# Reading the interface between a minibinder and a glycosyltransferase

The starting design is a 64-residue minibinder with one strand and three helices, set against a glycosyltransferase family 1 protein from Micrococcaceae.

Target sequence: MVRALEQRGHPCILFLYDRNDDDVSRHEAVIRHHWPTMDAEIRSATQGMDGIDAVVASSWPTAHVIAARAHRSIHRFYFIQDFEPYFYPRGALYTLAENSYRFGFATIALGDMIGGVLKAELGLIPEATVPFGCDTDIYHLVQGQHGRHGRSGVVFYAKRSVDRRGYVIAKMALEEFHTLRPDQEIHVYGDKTSGWSIPVTNHGNLSPQQLNELYNQTVAGLAISFTNISLVPGELLAAGNVPVLNESPFSSEELQNPDVVWAPASPRRLAAALAGVVGATDLDERAQRIAQRPRTDWSQSQAAFADIVESHCTGNSGGG

Starting binder: MLRIIIELDNRALKAIRRLAYQNGPLARALGMDPDDFDPNDDDELDDGDDPEEEARYLRAQLQG

Structure prediction before any mutation:
Amino acid sequence: MVRALEQRGHPCILFLYDRNDDDVSRHEAVIRHHWPTMDAEIRSATQGMDGIDAVVASSWPTAHVIAARAHRSIHRFYFIQDFEPYFYPRGALYTLAENSYRFGFATIALGDMIGGVLKAELGLIPEATVPFGCDTDIYHLVQGQHGRHGRSGVVFYAKRSVDRRGYVIAKMALEEFHTLRPDQEIHVYGDKTSGWSIPVTNHGNLSPQQLNELYNQTVAGLAISFTNISLVPGELLAAGNVPVLNESPFSSEELQNPDVVWAPASPRRLAAALAGVVGATDLDERAQRIAQRPRTDWSQSQAAFADIVESHCTGNSGGG
Amino acid sequence: MLRIIIELDNRALKAIRRLAYQNGPLARALGMDPDDFDPNDDDELDDGDDPEEEARYLRAQLQG
Repeated sequence: MVRALEQRGHPCILFLYDRNDDDVSRHEAVIRHHWPTMDAEIRSATQGMDGIDAVVASSWPTAHVIAARAHRSIHRFYFIQDFEPYFYPRGALYTLAENSYRFGFATIALGDMIGGVLKAELGLIPEATVPFGCDTDIYHLVQGQHGRHGRSGVVFYAKRSVDRRGYVIAKMALEEFHTLRPDQEIHVYGDKTSGWSIPVTNHGNLSPQQLNELYNQTVAGLAISFTNISLVPGELLAAGNVPVLNESPFSSEELQNPDVVWAPASPRRLAAALAGVVGATDLDERAQRIAQRPRTDWSQSQAAFADIVESHCTGNSGGG
Repeated sequence: MLRIIIELDNRALKAIRRLAYQNGPLARALGMDPDDFDPNDDDELDDGDDPEEEARYLRAQLQG
């Protein structure tokens, strides 16, 4: 998104908020290493907004700060990547996140699922919606490796402290799955597992490239989300892996892919879905079919975002 | 020409720090201690945050 705006001749500035008042130069060094082609200036969020045409909120705290600090002449955008009230129990943080949608920003939602949730929960129709992409240079079918080794077992992204990723339900589902298919390996990446009654392979935190290797070696990925469709289902599909997802409102509208396996968010139903997927006879042919489906990188989403910003700021609804 | 600010919060900064942890040799080459970014040593009380997932979104936001 930033690079797409820069390529159109729009200078960008990253404002960094840090509760610990850490040196911005440490964060800049990491940013410059990972995005060496980005020319954006990197500044403390304590600096002024003089000579700024537009500001983009990336989350509910940044929307509150912008609502308090931005001059009325500045165009205010809110890039909504998830319905952030669902990150919290019904309380103060839930309410503050919900209030962030009501400051009158030009709202840009990532995907149709979030657009549906905003409408259903708040009666809010986003000004625009931009599509999901996939890092197709990273996530893809690796030819020859799966043909020699075969695909076997299942993979799960473990986040013990992130309830919206469904760790407790996934643990119960994978324990039931092991009862159904004791011949199938269970791979976990992310957090270390604790108190599991079954053997698992703990990978820890993997690089994106290492993760693509694991996705190519496994049959199915259990990807639970109680918020937006995560990036994991698209990454699994790109690697020829079968996503097993929990049913949720608007999720099937976001991810209209016939190779996705949907189940109710119950341990028994998720376990049965996983067992059905690994029990198929044409594992390698299925992986090829899944990986051959057309998919987009992030370039379409980035271009759409830049078009919306240009159109809004110039008053030219025909696009620039 | 438009001059545009993108505001990144503490979740985004946590994700940036975790990228340094994933590449210990890089962090050391930059004069950073990779143990300062260990997700298991995070001293925040409740981190209902997912910095690894946030890093994936941040790649899409900053990449051309």

The binder's strand pairs with two target strands, around Ile13 and Val56. Its first two helices lie along the target helix bearing His27, Val30 and His34. A long acidic loop then leads to the third helix, which reaches target Trp35, Leu231 and Trp298.

Every structure and outcome here reflects a computer prediction of the interface, and none is a laboratory measurement. Each mutant is compared with its parent, the best design so far, and all changes are in the binder.

## The long loop and the helical faces

The first mutant carries p.Phe37Leu, at a loop position with no lasting target contact. The calculation is indifferent, and the parent stays. Leucine finds no steady partner either, which suggests that the interface has little use for this ring.

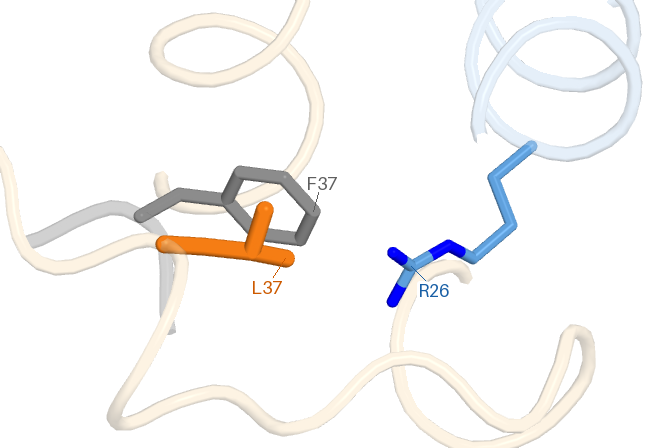
Binder change p.Phe37Leu near target Arg26, with the old side chain gray, the new one orange and the target blue. Dashes in these pictures mark polar contacts in a single prediction; the text goes by what most predictions agree on, which may be fewer bonds.

Next, p.Tyr57Phe comes with p.Gly64Ser. Tyr57, in the third helix, rests on target Leu110 and Leu231, while the terminal Gly64 only grazes the target. The pair comes out level with the parent and is not kept. Phe57 holds both leucines and adds target Trp298, so the hydroxyl appears dispensable. Ser64 meets target Arg3 and hydrogen-bonds to Thr37, without evident benefit.

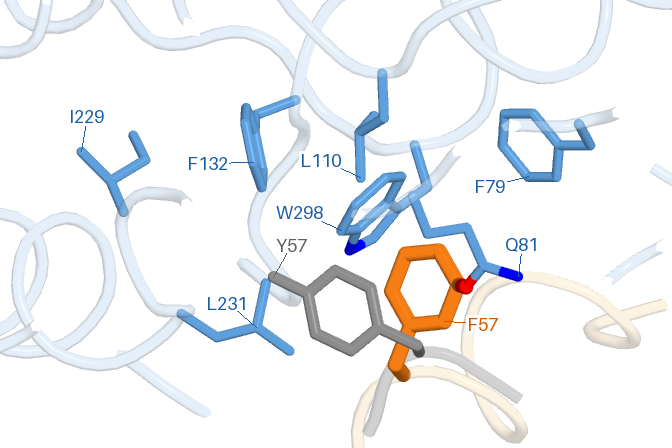
Binder change p.Tyr57Phe among target residues including Leu110, Phe132, Leu231 and Trp298.

Another mutant combines p.Arg18Tyr and p.Leu26Phe. Arg18, in the first helix, has no steady partner, and Leu26, in the second, leans on target His33. The result is a predicted gain, and both changes enter the parent. Phe26 covers target Val30 as well as His33, while Tyr18 just brushes target Asn205. A broad ring may cover the target helix better, though neither change is tested alone.

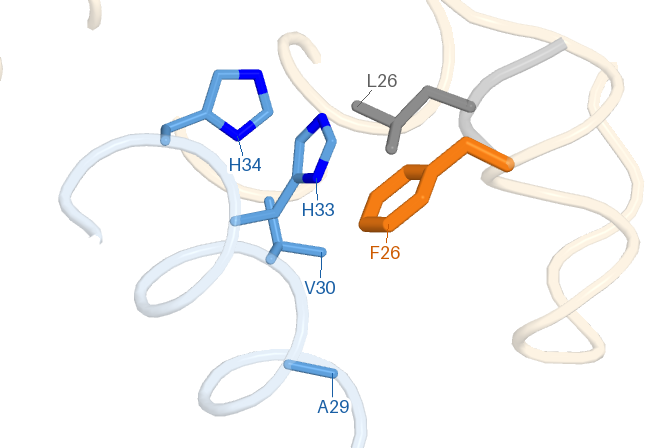
Binder change p.Leu26Phe beside target Ala29, Val30, His33 and His34.

The changes p.Arg11Ile and p.Leu19Asn both fall in the first helix. Arg11 forms a salt bridge with target Glu84 and touches Phe87, and Leu19 lies against target His34 and Trp35. The calculation strongly disfavors this mutant, which is dropped. It cannot be placed reliably on the target, so its new contacts are unknown. Losing the charge pair, putting a polar amide against aromatic rings, or both could be responsible.

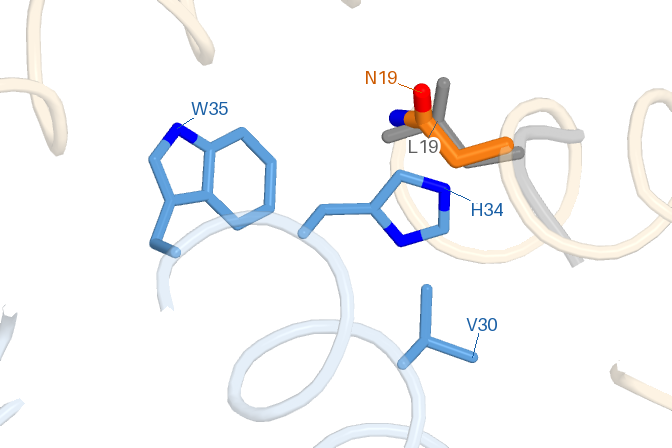
Binder change p.Leu19Asn with target Val30, His34 and Trp35.

In the third helix, p.Arg59Phe replaces an arginine that pairs with target Asp135. No clear predicted gain or loss follows, so arginine stays. The phenylalanine settles against target His34 and Trp35, perhaps trading a salt bridge for aromatic packing of similar worth.

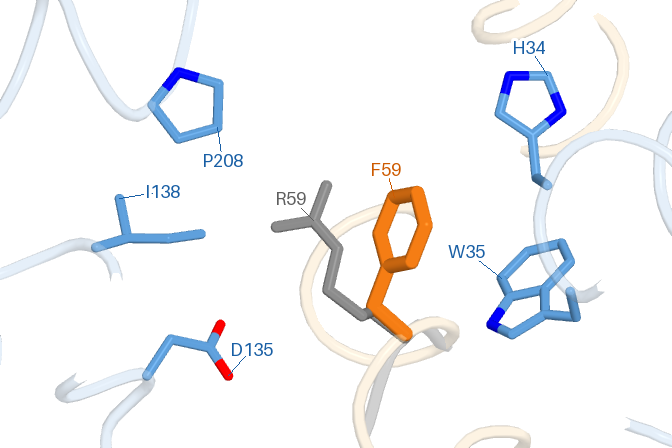
Binder change p.Arg59Phe with target residues including His34, Trp35 and Asp135.

## The acidic loop and the paired strand

The change p.Asp49Ser alters a loop residue that only skims target Val162. This mutant is favored by the calculation and becomes the parent. Serine skims the same valine, so its own contacts do not explain the result. Binder Asn40 now reaches target Ser161, and removing a charge may let this very acidic loop settle differently.

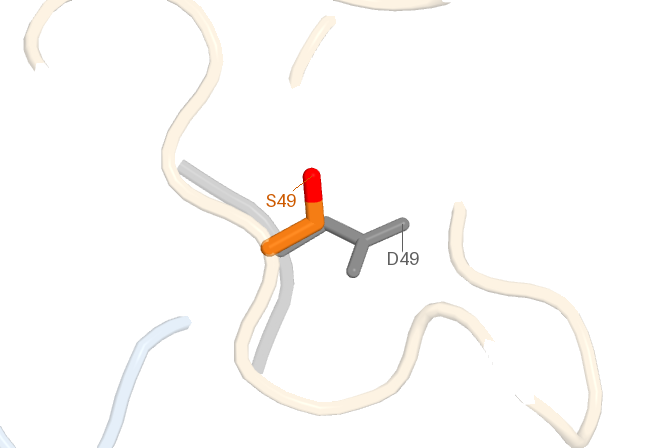
Binder change p.Asp49Ser, with no target residue near enough to be drawn.

The next mutant joins p.Ile6Glu to p.Arg17Lys. Ile6 sits in the strand, its side chain among target Val2, Cys12 and Val56 and its backbone bonded to target Ile13 and Phe15. Arg17, in the first helix, hydrogen-bonds to target His27. Together the changes bring a predicted loss, and the parent stands. Glu6 keeps the backbone bonds but loses the packing, and Lys17 hardly reaches the histidine. A carboxylate in a hydrophobic site is the likelier cost, although this pair cannot separate the two effects.

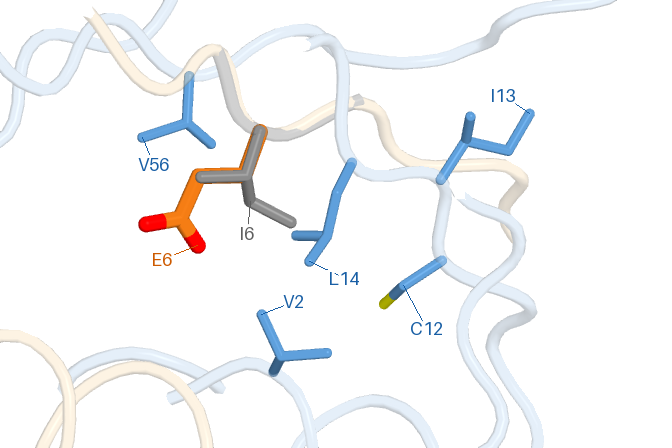
Binder change p.Ile6Glu amid target Val2, Cys12, Ile13, Leu14 and Val56.

Back in the loop, p.Asp47Gly removes a side chain that rests on target Tyr88. A predicted gain follows, and glycine is carried forward. Its backbone hydrogen-bonds to target Arg164. Glycine allows backbone angles that other residues resist, which may make that bond possible, and less crowding of negative charge could also help.

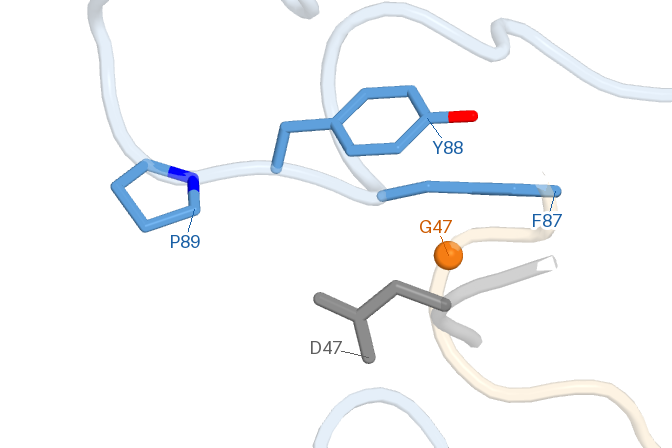
Binder change p.Asp47Gly next to target Phe87, Tyr88 and Pro89.

Nearby, p.Glu44Leu is paired with p.Asp46Glu. Glu44 lightly touches target Tyr88 and Leu93, and Asp46 forms a salt bridge with target Arg19. The calculation shows no real preference, so neither change is retained. Leu44 makes fuller contact with target Leu93, while Glu46 gives up the bridge. The two effects may offset each other, or both may be small.

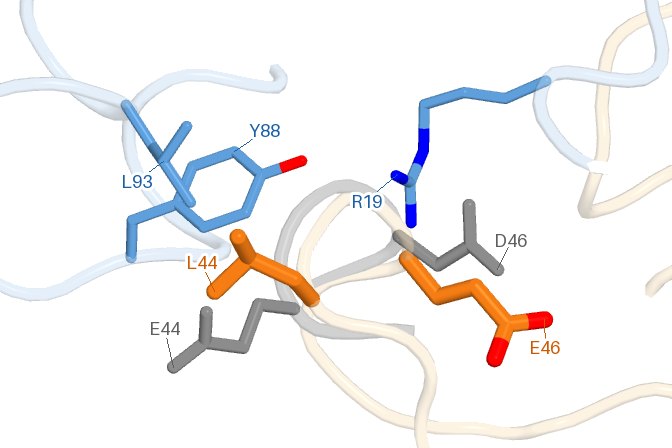
Binder changes p.Glu44Leu and p.Asp46Glu with target Arg19, Tyr88 and Leu93.

## Along the target's His27 helix

With p.Ala20Glu, a long acidic side chain replaces a first-helix methyl group that sits on target Val30. The predicted loss is large, and alanine stays. Glu20 still touches the valine, but binder Ile16 loses its contact with target His27, and binder Arg17 touches that histidine without its former hydrogen bond. The site probably has too little room, or is too nonpolar, for glutamate.

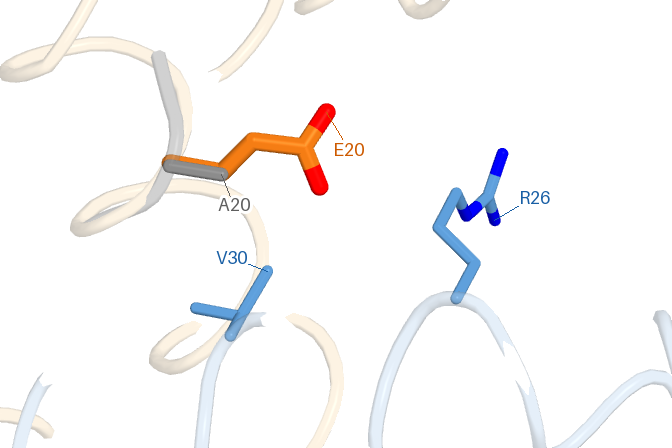
Binder change p.Ala20Glu facing target Arg26 and Val30.

Then p.Arg17Leu is tried with the loop change p.Asp43Val. Arg17 hydrogen-bonds to target His27, and Asp43 forms a salt bridge with target Arg19. The mutant roughly ties with its parent and is set aside. Leu17 lies against the histidine, while Val43 only brushes target Ser161. Neither polar interaction seems essential, though contacts shifting elsewhere may compensate.

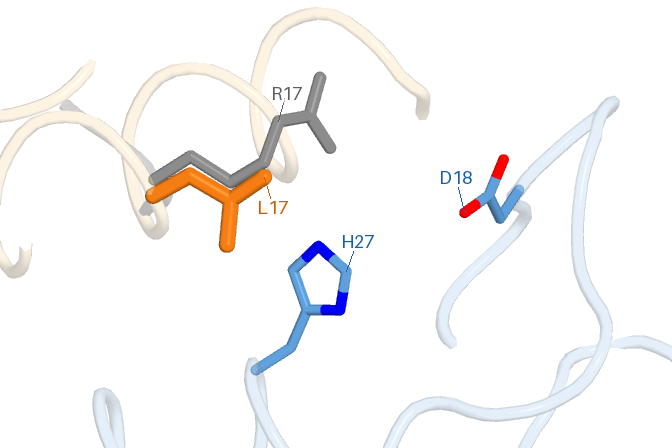
Binder change p.Arg17Leu beside target Asp18 and His27.

In the second helix, p.Gly24Pro and p.Ala29Ser alter positions with no persistent target contact. The calculation favors the pair, which passes into the parent. Neither new residue engages the target, so contacts offer no explanation. Proline near the start of a helix may steady the fold, but its share cannot be separated from serine's.

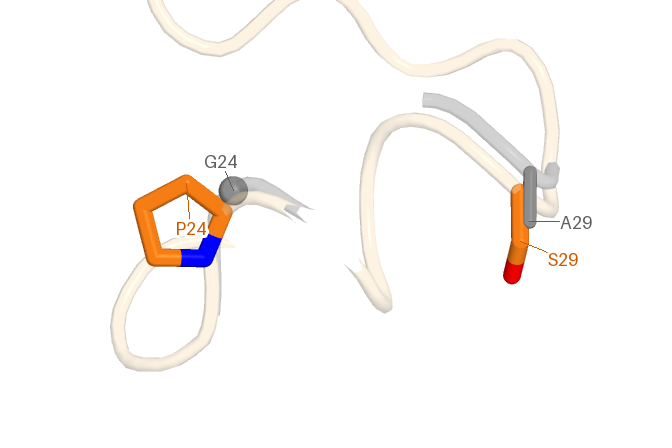
Binder changes p.Gly24Pro and p.Ala29Ser, with no target residue close enough to show.

## The ends of the third helix

The change p.Leu62Lys replaces a leucine nestled among target Val2, Leu14, Trp35 and Met38. It is heavily disfavored by the calculation and is discarded. Of those partners, lysine keeps only Trp35. Backbone bonds from binder Ala60 to target Met1 and from binder Gln61 to target Val2 also disappear. A charge probably fits poorly in this hydrophobic pocket and unsettles the end of the helix.

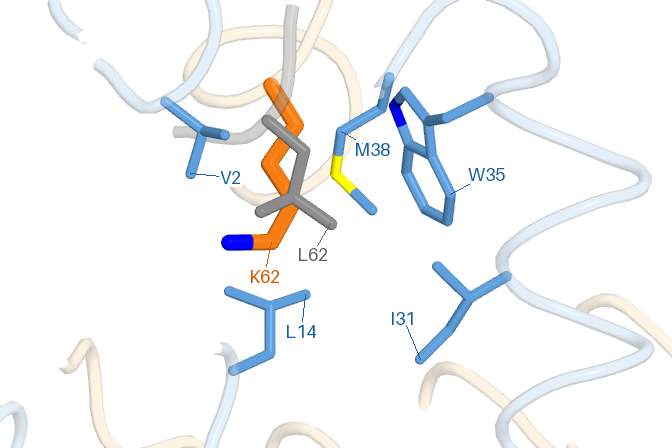
Binder change p.Leu62Lys among target Val2, Leu14, Ile31, Trp35 and Met38.

At the helix's other end, p.Glu52Gln neutralizes a residue that pairs with target Lys159 but also lies near the like-charged target Asp191. The prediction is essentially unchanged, and glutamate remains. Gln52 rests against target Tyr157 and hydrogen-bonds to it. That bond and the relief of repulsion may balance the lost salt bridge.

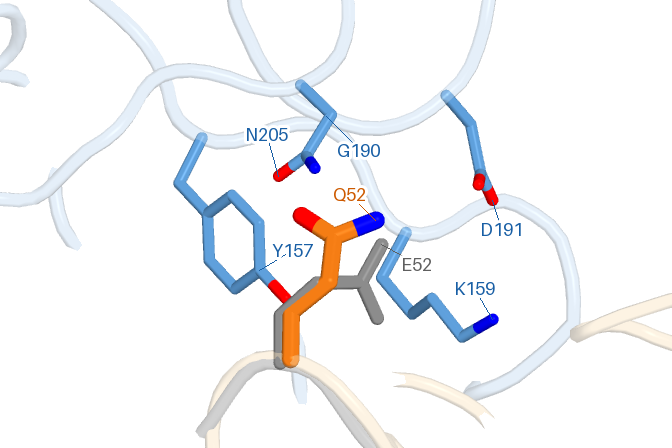
Binder change p.Glu52Gln with target residues including Tyr157, Lys159 and Asp191.

## The whole interface

The best design of the series carries p.Arg18Tyr, p.Gly24Pro, p.Leu26Phe, p.Ala29Ser, p.Asp47Gly and p.Asp49Ser. It shows a large predicted gain over the start, and its interface is modelled with confidence.

Its sequence: MLRIIIELDNRALKAIRYLAYQNPPFARSLGMDPDDFDPNDDDELDGGSDPEEEARYLRAQLQG

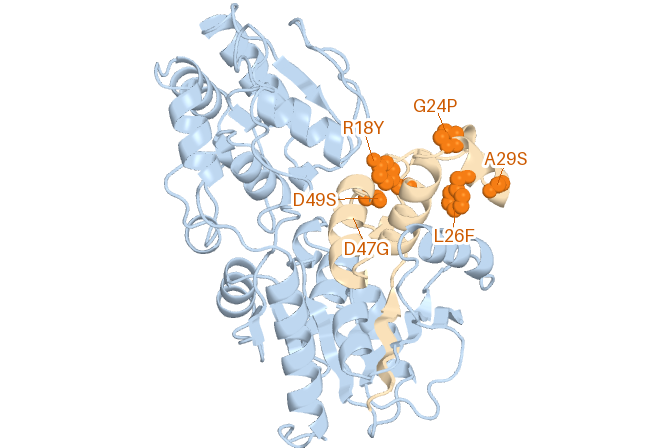
The final complex, with the target pale blue, the binder pale orange and side chains that differ from the start as orange spheres.

The predictions favor a binder that pairs its strand with the target's and keeps its hydrophobic anchors. The clearest preferences are for a nonpolar residue such as leucine at binder position 62, in the pocket beside target Trp35, and for the small alanine over glutamate at 20, against target Val30. Paired changes suggest, less firmly, keeping aliphatic side chains at 6 and 19, arginine at 11 opposite target Glu84, and an aromatic ring at 26.

In the binder's acidic loop, the calculation prefers glycine at 47 and serine at 49 to aspartate, and in the second helix it favors Pro24 with Ser29. Positions 17, 37, 52, 57 and 59 show some latitude, and several salt bridges can be exchanged for other contacts at little predicted cost. What the predictions most consistently disfavor is a charged or polar side chain where the binder meets the target's hydrophobic surfaces.